How can a small protein hold a surface that is part greasy helix and part exposed strand edge, lined with lysines? The helices offer side chains to pack against, while the strand offers backbone groups that need well-aligned hydrogen-bond partners. This is the problem posed by our target, a bacterial MaoC-like domain-containing protein.

The target sequence is: MNGMSKQVYYEDIQIGYTLPVLIKHPTPRQLVMWAGASGEFSEMHYDKDFALRMGFPGIIVHGMLMASFLAQLITNWMGECGNLKKIKTVNRQFVLVDQEIYCNGKVIEKYEKDNEHLIKFEIWVEDQKRERCVTGEAIVSLTSQEMN

The starting design, a 69-residue minibinder, is: VRVFKFKVPLSKLSKSALKLLKAANSDGDGEISKKTLKILADIAKAAAKLPPSDPDDEETEIEFDDDKF

Predicted structure:
């Protein structure tokens, strides 16, 4: 885990920079915990018979839990002085519970707006077949080393 | 494609809900920072406002209020 005590500065970041991959393995127990924390109790996330009736091959991971993994990927990297401004995700494919997944981010834009120093990431979750199950973007503001 | 947009203030969850949120996002030995946990709480609150189900091609956008961080 990249727990950052060191400040990440706007000037240090280049377009094309890739975040360290965040590896997750959501278990049935973790899905239950997410449901309890979020109120997301749709039955396909804990009731296998229900999931099968919906056409899934088993219990599937919450899309918003995967969005939270992608947010964690960003906030782990940005440190205490960074701010996550926006996250956007699109669910492309379901993810079965108990599958290892890979959370990724890549810097695609770097710009300044309204005295904020902004980094835009392309973000995505891949399964073990390298298929992108969740895609999206995130915007982070970072501190500038130059201090204005 | 259905687009959901949320503009969330800093969320406040109960102590027990925060414990569950932390456990749901744990990666084993890793520590979840207080800043990360607050963002995860905001996402969990947004999730509670979605329609029941997680259909394909559904787009969700969350804008965080940085004046509260």
């Amino acid at each position: 885990m990249n727990g950052m005590s060191k400040q990440v500065y706007y000037e240090d970041i280049q377009i094309g920079y890739t975040l360290p991959v965040l590896i997750k393995h959501p278990t049935p127990r973790q899905l239950v915990m997410w449901a309890g924390a979020s109120g997301e109790f749709s039955e396909m996330h804990y009731d296998k018979d229900f999931a099968l009736r919906m056409g899934f091959p088993g219990i599937i991971v919450h899309g918003m839990l995967m969005a939270s993994f992608l947010a964690q990927l960003i906030t782990n990297w940005m440190g205490e002085c960074g701010n996550l401004k926006k996250i956007k995700t699109v669910n492309r494919q379901f993810v079965l519970v108990d599958q290892e997944i890979y959370c990724n981010g890549k810097v695609i834009e770097k710009y300044e707006k309204d005295n904020e120093h902004l980094i835009k990431f392309e973000i995505w979750v891949e399964d073990q077949k390298r298929e992108r199950c969740v895609t999206g973007e995130a915007i982070v503001s970072l501190t500038s080393q130059e201090m204005n | 494609v259905r687009v959901f947009k949320f503009k969330v203030p800093l969320s406040k969850l109960s102590k027990s809900a925060l414990k569950l949120l932390k456990a749901a996002n744990s990666d084993g030995d890793g520590e979840i920072s207080k800043k990360t946990l607050k963002i995860l709480a905001d996402i969990a609150k947004a999730a509670a406002k979605l329609p029941p189900s997680d259909p394909d091609d559904e787009e969700t956008e969350i804008e965080f209020d940085d004046d509260k961080f």

Two binder helices lie against the target's helices, and a binder strand pairs with the target's strand from Lys85 to Asn91. All structures and effects on binding here are computed judgments of the interface, not measurements. Substitutions are always in the binder, and each design is made from, and compared with, the best so far, called the template.

What happens with lysine in place of Ala46 and proline in place of Glu63? The helical alanine grazes the target's Met64, and the strand glutamate grazes its Lys85 and Lys86. Predicted affinity decreases sharply. Neither new residue makes steady contact, and binder Glu58 loses its backbone bond to the target's Asn91. Proline lacks an amide hydrogen and may distort the strand, though the lysine could contribute.

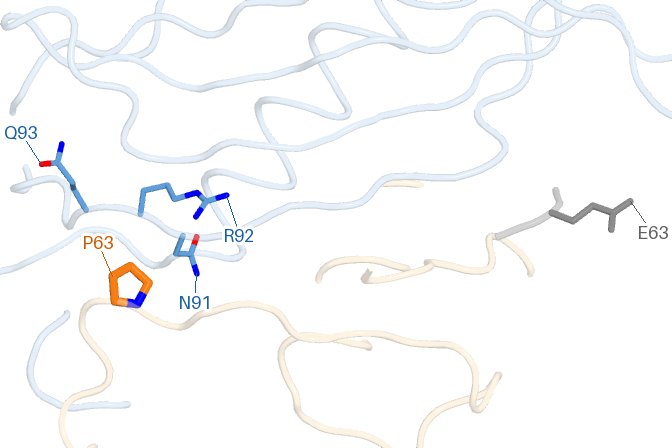
Proline in place of Glu63 (old binder overlaid on the new pose), with the old side chain gray, the new one orange and target Asn91, Arg92 and Gln93 blue. The close-ups each come from a single predicted structure, whose polar contacts are dashed; only those that persist from model to model count as bonds in the text.

How about leucine in place of Asp54 and lysine in place of Glu59? The loop aspartate hardly reaches the target's Met44, while the glutamate packs against its Val90 and forms a salt bridge with its Lys88. Predicted affinity decreases. The leucine finds no steady partner, and the lysine keeps only Val90. Reversing a charge beside Lys88 is a plausible cost.

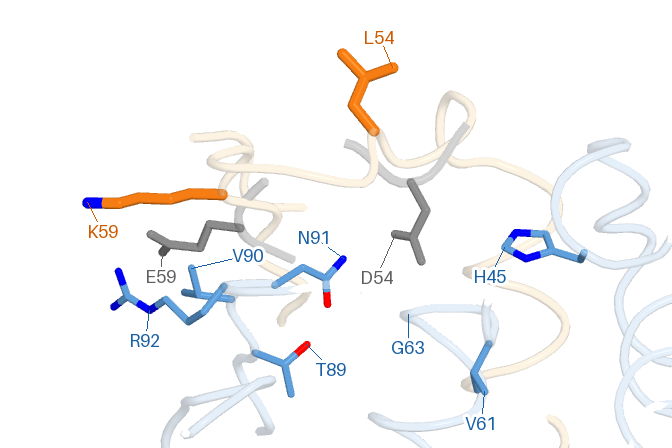
Leucine in place of Asp54 and lysine in place of Glu59, with target residues including His45, Val90 and Asn91.

What do methionine in place of Leu40 and phenylalanine in place of Ala44 do? Both positions are in the second helix, where the leucine rests on the target's Ser68 and the alanine on its Trp34 and Ser38. The result is a large decrease in predicted affinity. No reliable pose emerges, so new contacts cannot be read. An aromatic ring may simply be too large for the alanine's space.

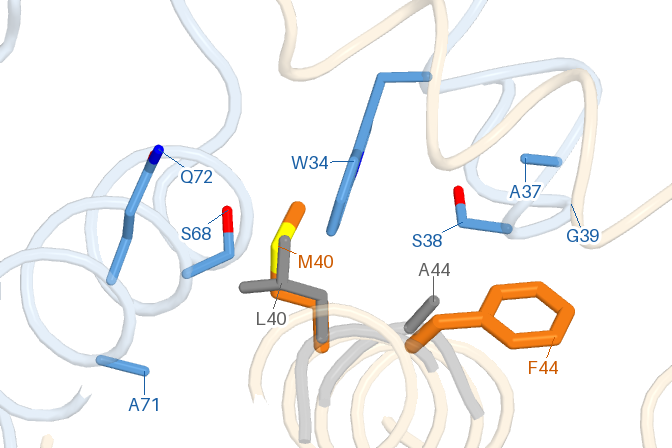
Methionine in place of Leu40 and phenylalanine in place of Ala44, near target Trp34, Ser38 and Ser68.

What follows from glutamate in place of Gly30 and lysine in place of Glu31, loop residues with no steady target contact? Predicted affinity is about the same, and the template stays. The new glutamate forms a salt bridge with the target's Lys24 and a hydrogen bond with its Gln72, while the lysine makes no lasting contact. Exposed polar pairs may gain little because water already satisfies them.

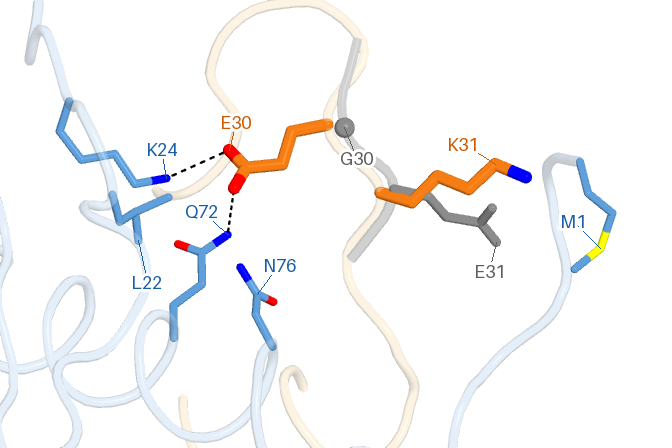
Glutamate in place of Gly30 and lysine in place of Glu31, near target Lys24 and Gln72.

Does it matter if we put aspartate in place of Glu58 and glutamine in place of Phe69? The loop glutamate shares a backbone hydrogen bond with the target's Asn91, and the terminal phenylalanine has no steady partner. Predicted affinity increases, and this design becomes the template. The aspartate only brushes the target and the glutamine stays free, but binder Pro55 now packs against the target's Gln93 and Phe94. The loop may have settled differently, though neither substitution can be credited alone.

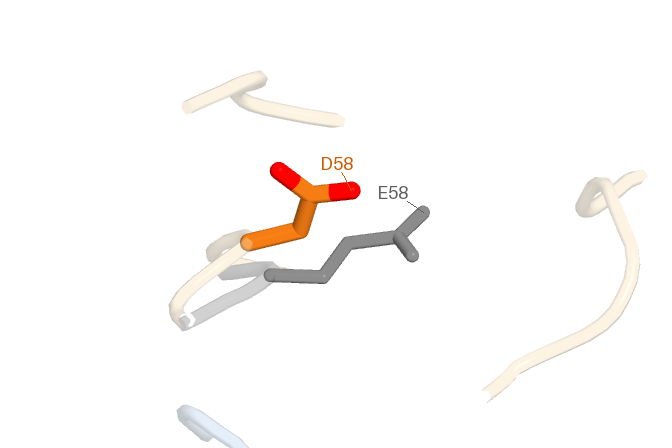
Aspartate in place of Glu58, with no target residue close enough to draw.

How does the new template respond to phenylalanine in place of Ala17 and serine in place of Leu40? The alanine, in the first helix, skims the target's Ala37, and the leucine lies against its Ser68. Here predicted affinity decreases. The phenylalanine packs on Ala37 and the serine hydrogen-bonds to Ser68, while binder Pro55 loses its recent contacts. A hydrogen bond may be poor payment for leucine's nonpolar bulk.

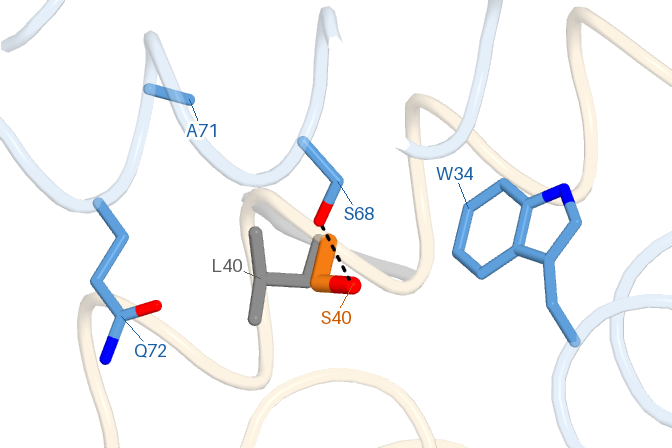
Serine in place of Leu40, near target Trp34, Ser68, Ala71 and Gln72.

What about glycine in place of Ser53 and leucine in place of Asp56? These loop residues make only glancing contact, with the target's Met44 and Asn91 respectively. An increase in predicted affinity makes this the template. The glycine backbone hydrogen-bonds to the target's Ser42, and the leucine packs along its Asn91, Arg92 and Gln93. Binder Asp54 also settles against the target's His62, while Pro55 gives up its packing. Glycine's flexibility and leucine's nonpolar surface may together seat the loop more closely.

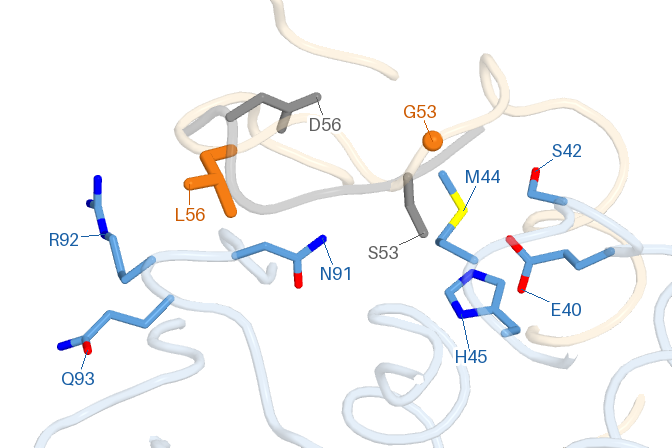
Glycine in place of Ser53 and leucine in place of Asp56, near target Ser42, Asn91, Arg92 and Gln93.

What comes of methionine in place of Leu21 and glycine in place of Phe64? The helical leucine touches the target's Trp34 and Ala37. The strand phenylalanine lies across the target from Leu84 to Ile87 and bonds to Lys85 backbone to backbone. Predicted affinity decreases greatly. Methionine keeps only Ala37, and glycine keeps only the backbone bond. Lost nonpolar packing at either position could explain it.

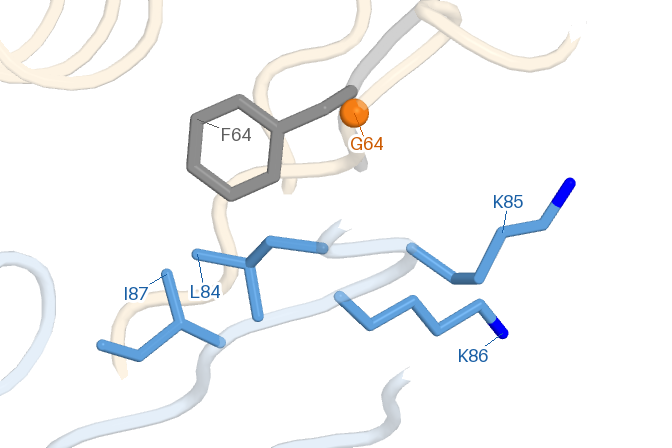
Glycine in place of Phe64, beside target Leu84, Lys85, Lys86 and Ile87.

What is the effect of methionine in place of Val1 and glycine in place of Ala23? The valine has no steady target contact, and the helical alanine rests on the target's Met33. Predicted affinity holds roughly level, so neither is kept. The methionine stays clear, and the glycine loses Met33 but makes a backbone hydrogen bond to the target's Gln30. That methyl group seems dispensable.

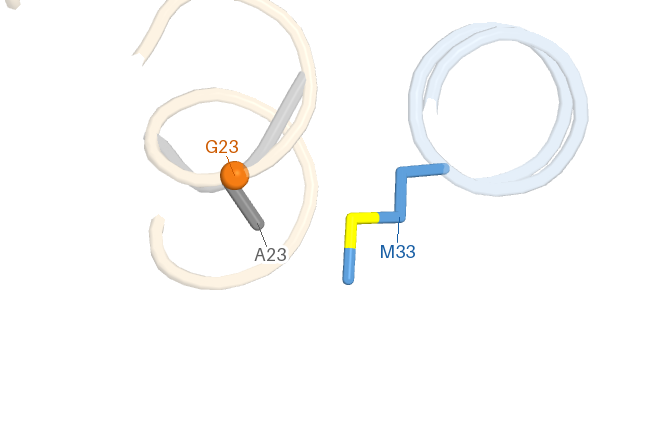
Glycine in place of Ala23, next to target Met33.

And leucine in place of Asn25, with glutamate in place of Lys68? The lysine has no steady partner. The asparagine, in the first helix, hydrogen-bonds to the target's Ser68, touches its Phe69, and uses its own backbone to bond to the target's Lys24 and Gln72. There is little change in predicted affinity, and the template stands. Leucine keeps the backbone bonds and packs against the target's Trp34, Leu65, Ser68 and Phe69, while the glutamate stays free. Added packing may offset the lost side-chain bond.

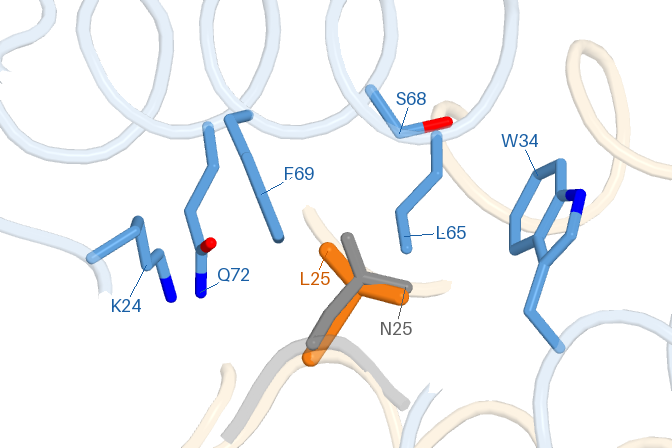
Leucine in place of Asn25, among target Trp34, Leu65, Ser68 and Phe69.

What if we use phenylalanine in place of Leu40, which meets the target's Ser68, and alanine in place of Phe64, which covers its Leu84 to Ile87? Predicted affinity decreases steeply. The new ring reaches the target's Ser68 and Gln72, but the alanine retains only Lys85. The loss of packing on Leu84 and Ile87 is a likely cause, although a bulkier residue 40 may also disturb the helices.

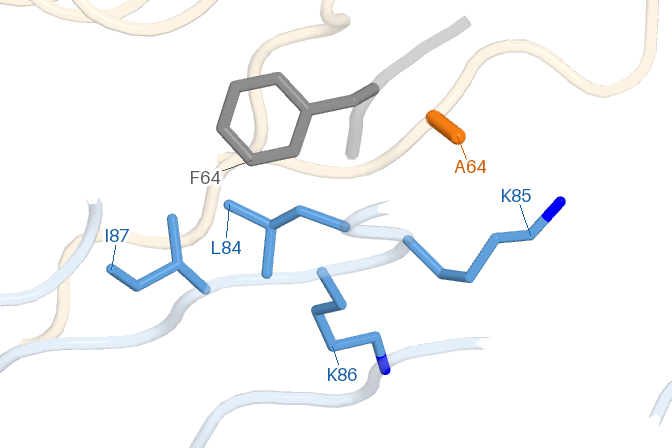
Alanine in place of Phe64, facing target Leu84 through Ile87.

Where do phenylalanine in place of Asp54 and valine in place of Thr60 lead? In this template the aspartate hydrogen-bonds to the target's His45 and Gly63 backbone and touches its His62, but sits near its like-charged Glu40. The strand threonine packs on the target's Met64 and pairs with its Thr89 backbone. Predicted affinity barely moves, and neither substitution is carried forward. Valine, branched like threonine, preserves both contacts. The ring packs against the target's Ile60, Gly63, Asn91 and Phe94, apparently an even trade for the polar bonds.

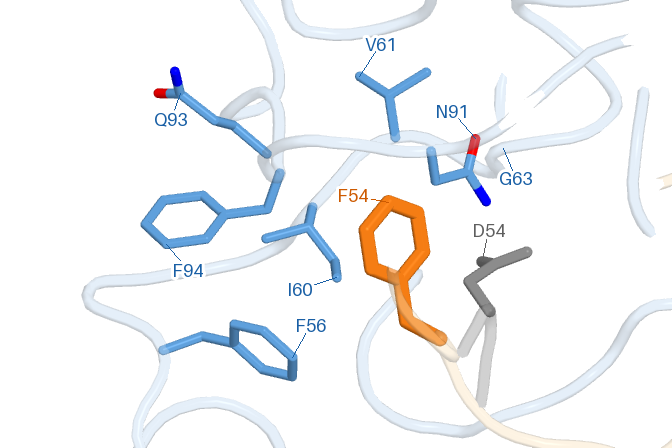
Phenylalanine in place of Asp54, near target Ile60, Gly63, Asn91 and Phe94.

How does the design fare with asparagine in place of Ala44 and arginine in place of Glu61? The alanine fits against the target's Trp34 and Ser38. The strand glutamate packs against its Lys86 and Lys88, forming a salt bridge with Lys86. A large decrease in predicted affinity follows. Asparagine adds contact with the target's Ala37 and a bond to its Ser38 backbone, while arginine loses the bridge and puts positive charge beside Lys88. Repulsion there, crowding at position 44, or both could be responsible.

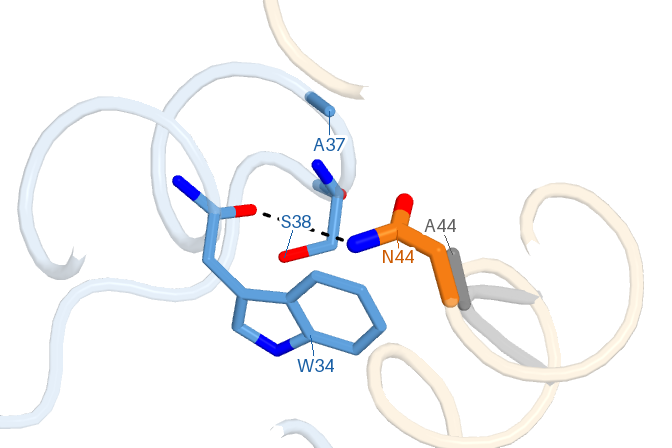
Asparagine in place of Ala44, against target Trp34, Ala37 and Ser38.

What does asparagine do in place of both Glu61, the partner of the target's Lys86, and Phe64, which spans its Leu84 to Ile87? Predicted affinity decreases by a wide margin. Residue 61 now scarcely meets the target. Residue 64 still contacts Lys85 and hydrogen-bonds to the Leu84 backbone, but the broad packing is gone. Every replacement of Phe64 so far keeps the backbone pairing yet fares badly, which points to the ring, though each comes with another substitution.

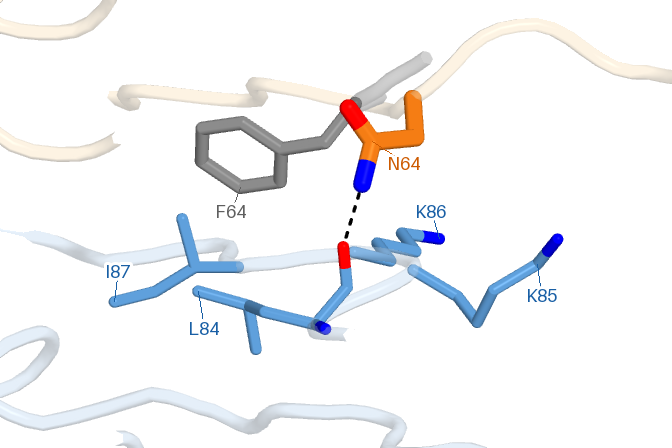
Asparagine in place of Phe64, alongside target Leu84, Lys85 and Ile87.

What should we expect from glycine in place of Ile32 and glutamate in place of Gln69? The loop isoleucine just brushes the target's Gln72, and the terminal glutamine has no steady contact. Predicted affinity decreases heavily. Neither new residue holds the target, and the contacts do not explain the loss. Perhaps the isoleucine supports the binder's own fold.

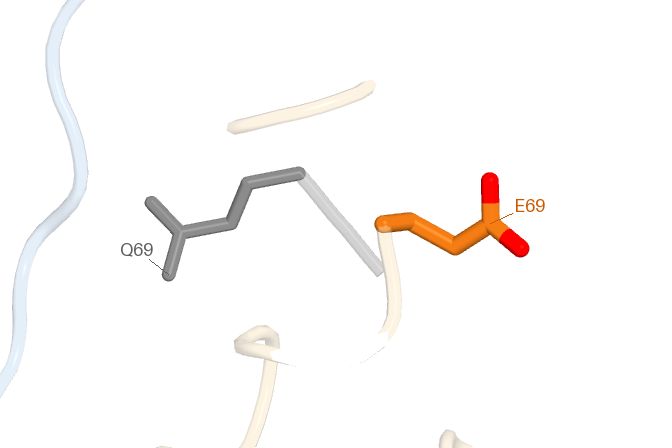
Glutamate in place of Gln69, with the old binder overlaid on the new pose and no target residue near enough to show.

How do glutamate in place of Ala17 and serine in place of Ala47 compare with the template? The first alanine grazes the target's Ala37, and the second, in the second helix, touches its Glu40 and Met64. Predicted affinity is essentially unchanged, and the template remains. Glutamate packs on Ala37, and serine keeps Met64 but loses Glu40. Position 17 seems to have room to spare, and serine is close to alanine in size.

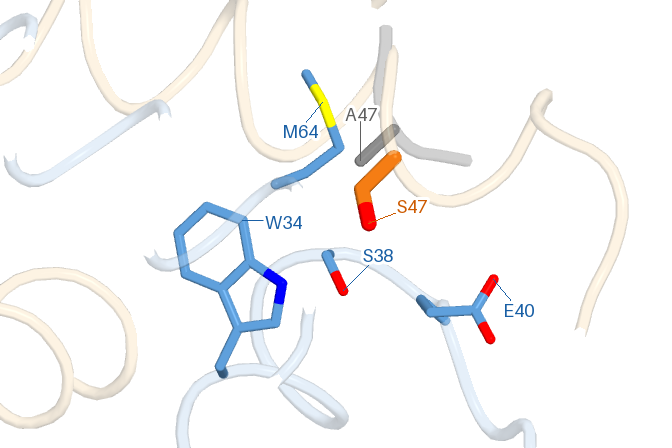
Serine in place of Ala47, near target Glu40 and Met64.

What results from leucine in place of Asn25 together with threonine in place of Lys35? The asparagine hydrogen-bonds to the target's Lys24, Ser68 and Gln72. The lysine, in the second helix, packs on the target's Met78 and Glu80 and bonds to its backbone at Glu80 and Gly82. Predicted affinity stays about where it was. Leucine again packs among the target's Trp34, Leu65, Ser68 and Phe69, while threonine hardly reaches the target. Since leucine also appeared in an earlier design that changed little, the lysine's contacts probably contribute little.

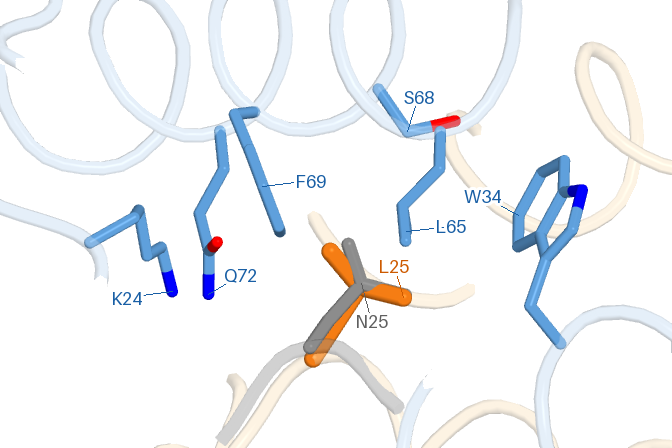
Leucine in place of Asn25, with target Lys24, Trp34, Leu65, Phe69 and Gln72.

The best design is therefore the standing template, with glycine in place of Ser53, leucine in place of Asp56, aspartate in place of Glu58 and glutamine in place of Phe69. Its interface is confidently modelled, and its predicted affinity is far above that of the starting design.

Its sequence is: VRVFKFKVPLSKLSKSALKLLKAANSDGDGEISKKTLKILADIAKAAAKLPPGDPLDDETEIEFDDDKQ

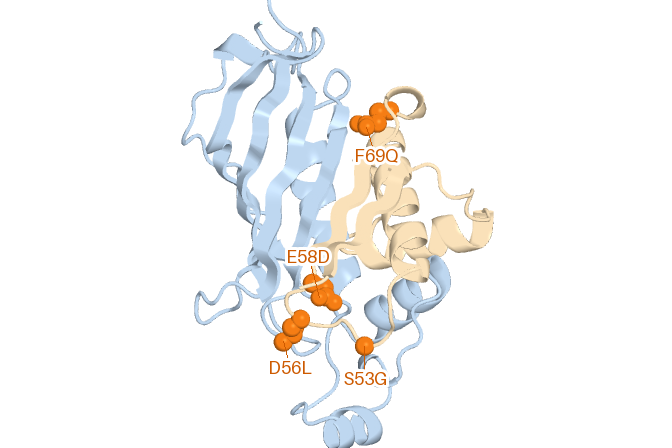
The final complex, with the target pale blue, the binder pale orange and side chains that differ from the start as orange spheres.

So what does this target want? Since substitutions come in pairs, single-position preferences remain inferences. Along the target's strand, the predictions favor regular backbone pairing, a large nonpolar side chain like binder Phe64 over the target's Leu84 and Ile87, and acidic residues at binder positions 59 and 61 near its lysines. Against the target's helices, they favor keeping leucine at binder positions 21 and 40 and a small alanine at 44, beside the target's Trp34. In the binder's loop, they favor glycine at 53 together with leucine at 56, which lies along the target's Asn91 to Gln93. Binder positions 25 and 54 appear to accept either polar bonds or nonpolar packing.

The predictions argue against proline in the pairing strand, positive charge facing the target's lysines, a small or polar residue at binder position 64, and extra bulk at 44. They also suggest caution in stripping a side chain like binder Ile32, even though it hardly touches the target.